# A Designed Minibinder Against a DUF1559 Domain-Containing Protein

The target is a DUF1559 domain-containing protein from the Terrabacteria group.

Target sequence: MTLGCPTSYHPRIVPAAWEVKTAFQPFEHGAMIWSDHIGWYPQPVIYVLYADSTYERLEDTYDPEVDPVSGGETPPEGLTEPILGFGKVWREQPGIRDRLGWGTTDESPGVGRFQLFWGGQMLWISQTNQTYVFTPTRADVFQVPFAEE

Starting binder sequence: GFEEFLKEFREDLEEFLKEFRKELEKKGGKMSFDEIFDRWSRFFEKMLRKLEEMGGDEEDFERLFKLMSRIFTEFLKQYKKGNIDYDELLDLV

Co-folded model of the target and the binder:
């Protein structure tokens, strides 16, 4: 187990867990999760989740005034090209497109809960009703919000 | 109280920034967002523990989270410009 203890040191403290807006998109070989903020950092972030349980954490730099909505490609039948922030990451970050493949559905909006803990973070999202636990090397997935266990 | 915590926080932040500056310089002035977020999160987690050990209440933690957000946001802004004023970051405390 690479996880430490949760960083929710003060059960009376609302800021120990943050309610967030999220987006989720599954891909042939992984997924992406967008969160409008992560804990004390108030800007949007994209997690790229790979099939081998590794992940990347990136800023969402999509700007509708300068960035195209899509790359304008034609996906294989039954698949979709990611758009907006997911699309920008997928097109522009080296290796991500090749590792993930195409989207298997469009992105879904939702809500989530972000928590700090010792050595990592937890993010529950409504779209999958799963909790993602991020350590320096892994993104592990659990069926229910981890903090409620 | 919280004023005592802030004194310790500022001292620990100064030490953290010195070590962070050395690491950043060793890497040619470039670190990924993930590396930056990881280093700063570890520091802030240590400060959350210290505030808890000193008996901080809900209002104290809210103040600390807001302070951490301000400091990190300003650091990232300066980092992206390529010119970090570490004394200015300390003065946010």

The structures and the verdicts on binding below are all computed; no laboratory affinity measurement supports them.

## 1. S41->F with F72->L

This trial paired S41->F on the binder's helix 2 with F72->L on helix 3, and the pair was predicted to be strongly damaging. S41 had made only slight contact with the target's W40; F41 lay against the target's L116 and Q121. L72 kept F72's contacts with W40 and Y41 and added P42. The whole binder shifted in the model, however, and S69 lost its hydrogen bond to the backbone of target W40. The bulky new phenylalanine may have forced the shift, but the pair was not separated. Both edits were dropped, so the next trial began again from the starting design.

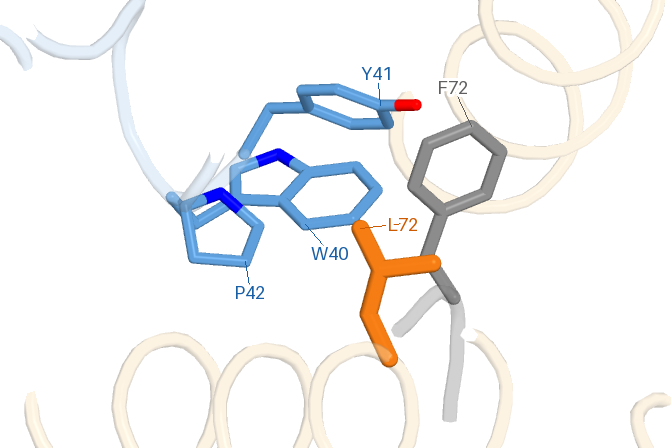
Binder edit F72->L near W40, Y41 and P42 of the target, with the old side chain gray, the new one orange and the target's residues blue. In every panel, a dashed line is a polar contact in that particular model; some don't hold up in repeat predictions, and the text doesn't count them.

## 2. F33->W with L76->V

Here F33->W, on helix 2, was joined by L76->V, on helix 3. Together they were predicted to be strongly damaging, and the model no longer placed the binder reliably. F33 had rested against the target's Y41, V45, R57, L58 and E59, while L76 had touched Y41. Tryptophan is aromatic too, but larger, so a tight fit around F33 is a plausible reason. The contribution of L76->V remained unknown, and neither edit was kept.

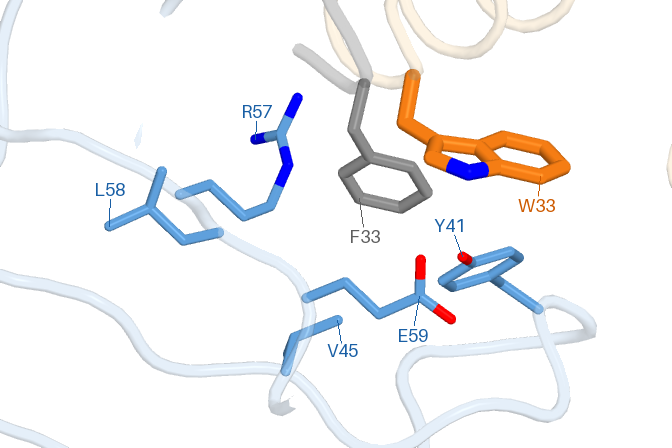
Binder edit F33->W with the target's Y41, V45, R57, L58 and E59.

## 3. F33->D with K80->R

The edits were F33->D on helix 2 and K80->R on helix 3, a combination predicted to be strongly damaging. Again no dependable placement emerged. F33 had filled a largely greasy site made by the target's Y41, V45, R57, L58 and E59, and K80 had formed a salt bridge with the target's E59. Arginine keeps lysine's positive charge, so the likelier problem was aspartate, small and charged, in place of an aromatic ring. That is an inference, as the edits were not tried apart. The best design so far stayed unchanged.

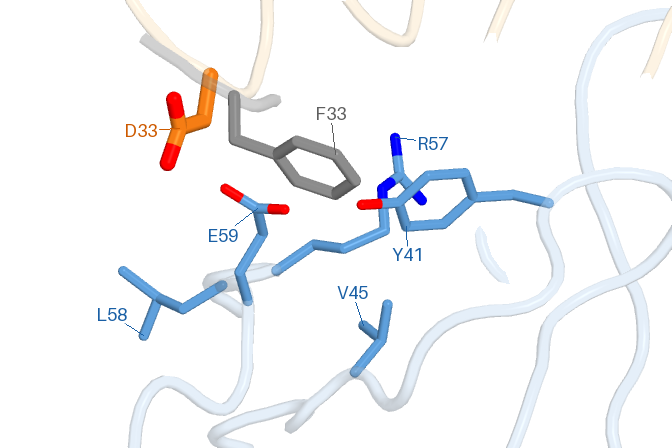
Binder edit F33->D, laid onto the earlier design's pose, with the target's Y41, V45, R57, L58 and E59.

## 4. F65->M

A single edit on helix 3, F65->M, was predicted to be damaging. F65 had lain against the target's A16 and W18; M65 kept W18 but lost A16. Methionine is still hydrophobic, so greasiness alone was apparently not enough. The flat aromatic ring probably suited this spot better than a flexible chain. F65 was retained.

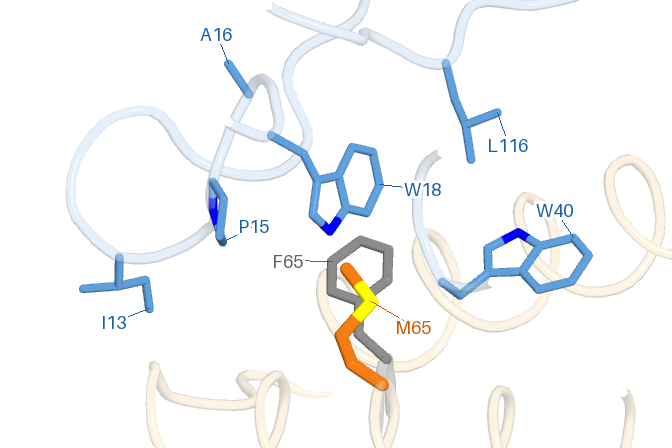
Binder edit F65->M with the target's I13, P15, A16, W18, W40 and L116.

## 5. R42->Q with E45->I

Two helix 2 positions changed together, R42->Q and E45->I, and the result was predicted to be damaging. R42 had only brushed the target's P136, and Q42 made no lasting contact. E45 had touched the target's W118 and hydrogen-bonded to the backbone of G119; I45 gave up that bond but rested on F117 and W118. Exchanging a polar side chain for a greasy one may have hurt, yet the contacts do not settle which edit mattered. The design went forward without them.

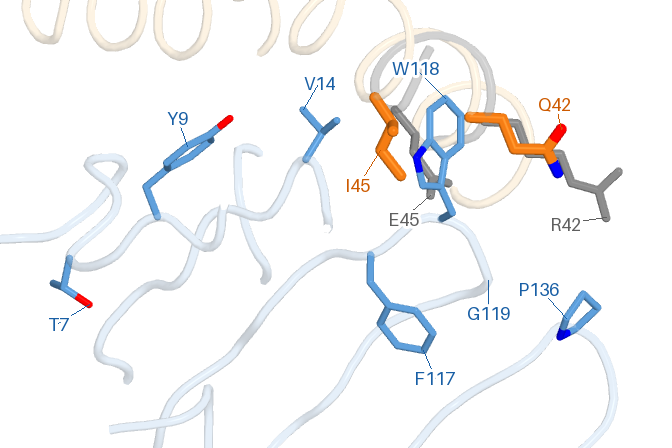
Binder edits R42->Q and E45->I with the target's T7, Y9, V14, F117, W118, G119 and P136.

## 6. S69->R

On helix 3, S69->R was predicted to be strongly damaging. S69 had hydrogen-bonded to the backbone of the target's W40. R69 made a similar bond to the backbone of G39 and also lay against W40, so the listed contacts alone do not account for the loss. A long, charged side chain where a small neutral one had sat is the likely difficulty. Serine was kept.

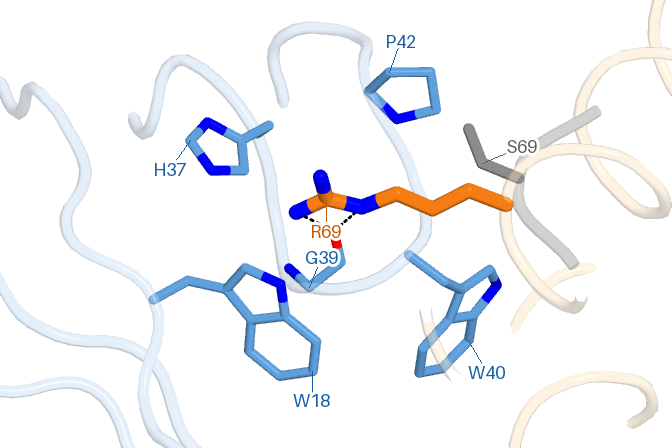
Binder edit S69->R with the target's W18, H37, G39, W40 and P42.

## 7. E62->Q with M68->A

E62->Q and M68->A, both on helix 3, were predicted to be damaging as a pair. Position 62 had no lasting contact with the target before or after. M68 had rested on the target's W40, and A68 still touched it, but alanine offers far less greasy surface. That shrinkage is the more probable cause, although M68->A was not tested alone. Neither edit was adopted.

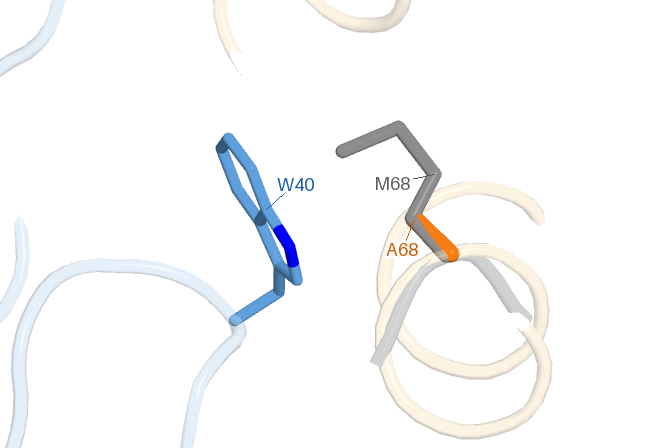
Binder edit M68->A beside the target's W40.

## 8. F72->D

F72->D, on helix 3, was tried by itself and predicted to be strongly damaging. F72 had lain against two aromatic residues of the target, W40 and Y41. With D72 the model found no trustworthy placement. A negative charge is poorly suited to replace a ring against aromatic neighbors, which probably explains the result. F72 remained in place.

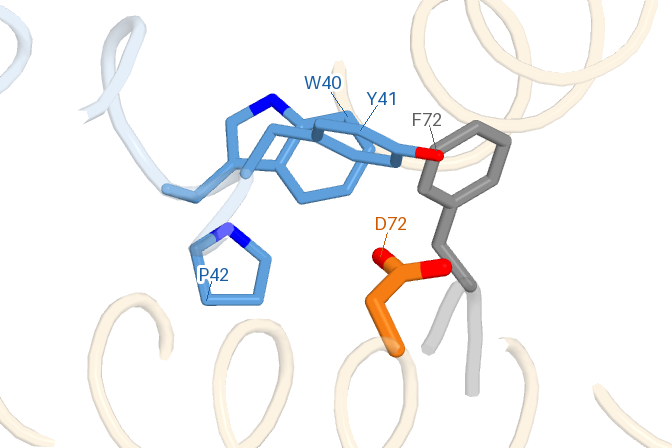
Binder edit F72->D with the target's W40, Y41 and P42.

## 9. D34->N with E52->Y

This trial put D34->N and E52->Y together on helix 2, and the pair was predicted to be advantageous. D34 had formed a salt bridge with the target's R57; N34 still touched R57 but held it by a hydrogen bond. E52 had just grazed the target's H10, whereas Y52 lay against R12. Elsewhere, the binder's F61 gained contact with the target's P15. Tyrosine's larger aromatic surface may have helped, but the edits cannot be credited separately. Both were carried forward, making N34 and Y52 part of the best design so far.

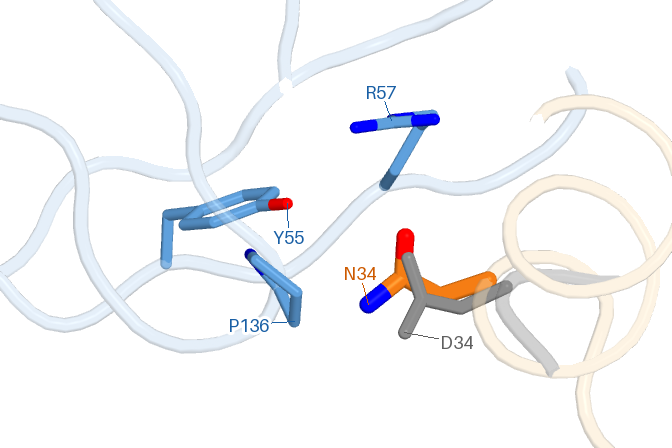
Binder edit D34->N with the target's Y55, R57 and P136.

## 10. F37->L with R49->M

F37->L and R49->M, both on helix 2, were predicted to be strongly damaging in combination. L37 kept F37's contacts with the target's I38, W40 and R57, and M49 still touched W118 as R49 had. The one listed loss was indirect: the binder's F33 no longer touched R57. Contacts therefore explain little here. Losing the aromatic ring at 37 is a possible reason, with the effect of R49->M unresolved. Both positions reverted.

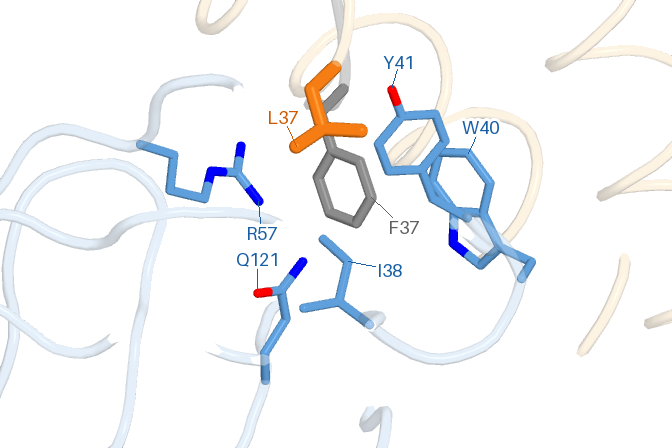
Binder edit F37->L with the target's I38, W40, Y41, R57 and Q121.

## 11. F33->R with R42->Y

Helix 2 next received F33->R and R42->Y, a pair predicted to be strongly damaging. No reliable placement resulted. F33 had sat against the target's Y41, V45, R57, L58 and E59, while R42 had made only faint contact with P136. Arginine at 33 would bring a positive charge toward the target's own R57 and remove the ring, a likely source of trouble, though R42->Y was not ruled out. The best design so far was unaltered.

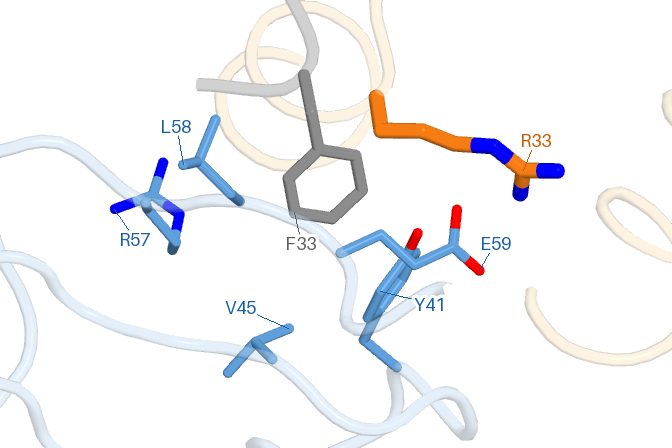
Binder edit F33->R with the target's Y41, V45, R57, L58 and E59.

## 12. D38->N

The lone edit D38->N, on helix 2, was predicted to be advantageous. D38 had hardly met the target's P136; N38 rested on it and hydrogen-bonded to the target's R57. The binder's F61 lost its contact with P15, evidently a tolerable cost in the model. The new hydrogen bond probably contributed, since asparagine is polar without carrying a charge. N38 joined N34 and Y52 in the best design so far.

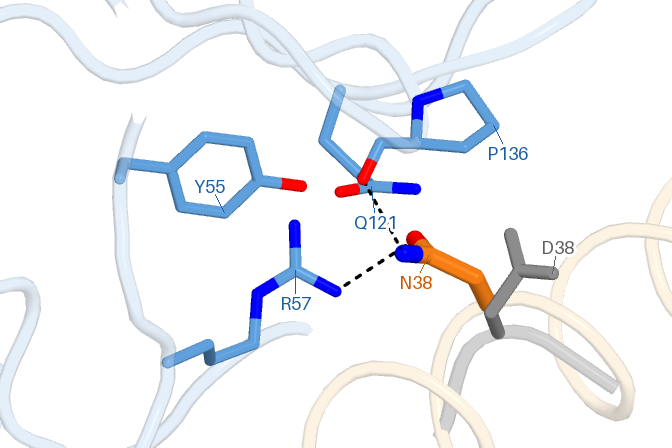
Binder edit D38->N with the target's Y55, R57, Q121 and P136.

## 13. F37->K

F37->K, a single helix 2 edit, was predicted to be strongly damaging. F37 had lain against the target's I38, W40, R57 and Q121. K37 left the model without a dependable placement. Lysine lacks the aromatic ring and brings a positive charge near the target's positively charged R57, so the poor outcome is chemically plausible. F37 was restored.

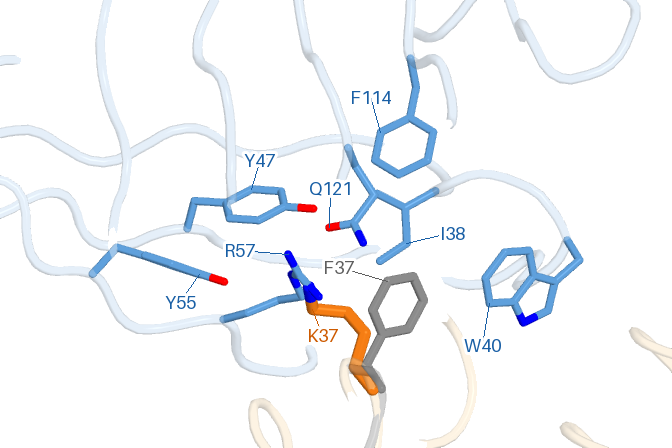
Binder edit F37->K, laid onto the earlier design's pose, with the target's I38, W40, Y47, Y55, R57, F114 and Q121.

## 14. S69->D

Position 69 on helix 3 was revisited with S69->D, predicted to be damaging. S69 had touched the target's W40 and hydrogen-bonded to its backbone. D69 lost both contacts and lay against P42 instead. As with arginine here, a charged side chain had replaced a small neutral one, and that probably counted against it. The serine stayed.

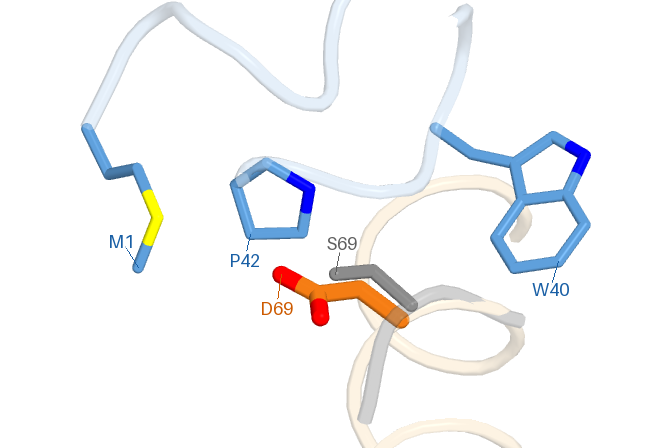
Binder edit S69->D with the target's M1, W40 and P42.

## 15. S69->D with L76->F

S69->D returned, now with L76->F, also on helix 3; the pair was predicted to be strongly damaging. D69 again lost serine's hydrogen bond to the backbone of the target's W40 and only skimmed W40 and P42. F76 kept L76's contact with the target's Y41 and added E59. That extra contact did not rescue the design, and the prediction was poorer than for S69->D alone. The larger ring may fit badly, but L76->F was never isolated. Neither edit was retained.

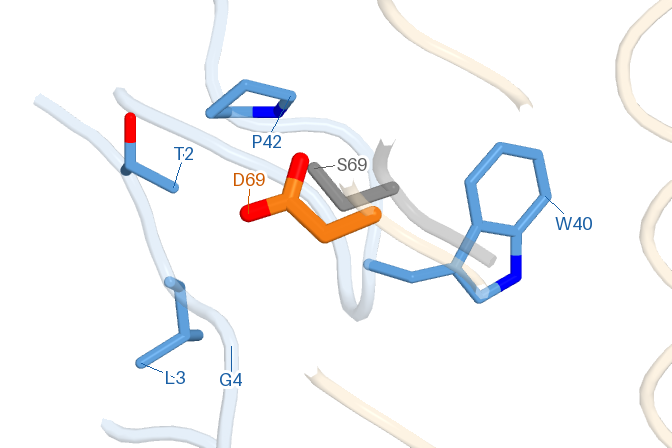
Binder edit S69->D, from the pair with L76->F, with the target's T2, L3, G4, W40 and P42.

## 16. R42->V

R42->V, on helix 2, was predicted to be tolerated, with essentially no change. R42 had made only a glancing contact with the target's P136, and V42 made no steady one. With so little at stake, the side chain here probably matters little. No improvement meant no replacement, so R42 stayed.

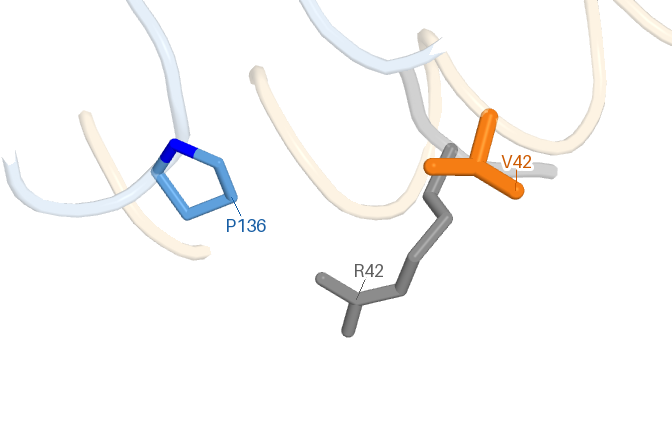
Binder edit R42->V near the target's P136.

## 17. E45->S

At helix 2, E45->S was predicted to be tolerated, about level with the best design so far. S45 still touched the target's W118 but lost E45's hydrogen bond to the backbone of G119. Meanwhile the binder's N38 gained a hydrogen bond to the target's Q121 and lost its contact with P136. These changes may have offset one another. E45 was kept.

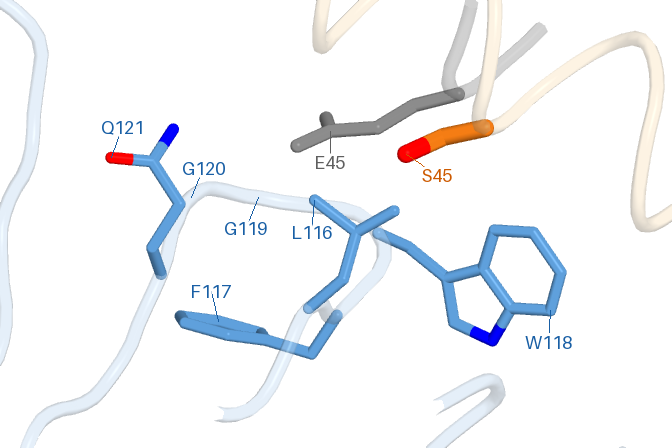
Binder edit E45->S with the target's L116, F117, W118, G119, G120 and Q121.

## 18. F33->Y with F37->L

Two helix 2 phenylalanines changed at once, F33->Y and F37->L, and the pair was predicted to be strongly damaging. Y33 kept the target's L58 and E59 but lost Y41, V45 and R57. L37 kept I38, W40 and R57 but lost Q121. E45 gained a hydrogen bond to the backbone of W118, without rescuing the design. Tyrosine's added polar group may sit poorly in a greasy site, though the edits' effects remain entangled. Both were discarded.

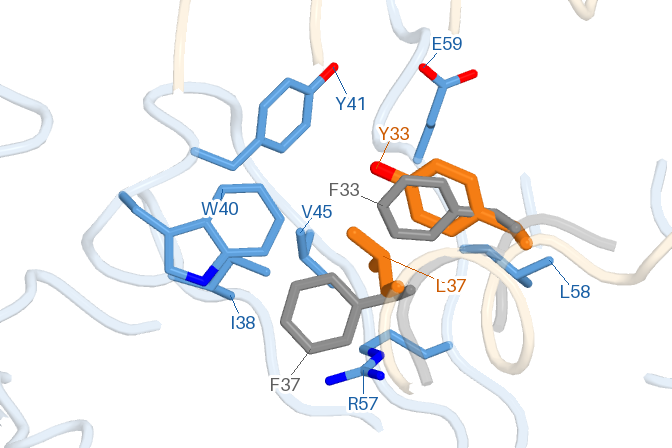
Binder edits F33->Y and F37->L with the target's I38, W40, Y41, V45, R57, L58 and E59.

## The final design

The overall best was the design from trial 12, carrying D34->N, E52->Y and D38->N. It was predicted to be far better than the starting design, with a confidently modelled interface.

Final binder sequence: GFEEFLKEFREDLEEFLKEFRKELEKKGGKMSFNEIFNRWSRFFEKMLRKLYEMGGDEEDFERLFKLMSRIFTEFLKQYKKGNIDYDELLDLV

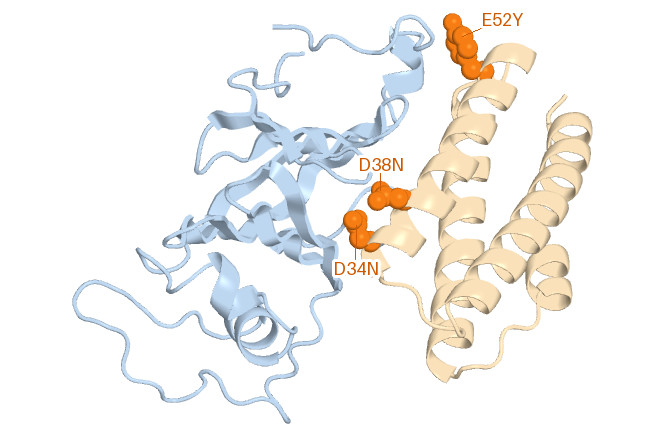
The whole final complex, with the target pale blue, the binder pale orange and the side chains that differ from the start shown as orange spheres.

## What this target wants from a binder

The predictions favor a greasy, largely aromatic core. F33 should meet the target's Y41, V45, R57, L58 and E59; F37 its I38, W40, R57 and Q121; F72 its W40 and Y41; and F65 its A16 and W18. Charge at 37 or 72 was strongly damaging in single edits, and methionine at 65 was damaging. At 33, tryptophan, tyrosine, aspartate and arginine all failed, but always beside another edit. M68, against W40, and L76, against Y41, appear best left as they are, with the same caution.

Around that core, small and neutral polar groups look useful. S69 suits the backbone of W40, where both charged replacements were damaging. N38 is favored near R57 and P136. N34 also bonds to R57, and Y52 offers an aromatic surface near H10, but their benefits were predicted only together.

Some places are more forgiving. R42 can become valine, and E45 can become serine, with little predicted change; isoleucine at 45 failed only in a pair. K80 forms a salt bridge with E59 that seems worth keeping, though its importance was not isolated. Above all, the predictions advise against placing charge in the aromatic core, and against assuming that a preserved contact means preserved binding.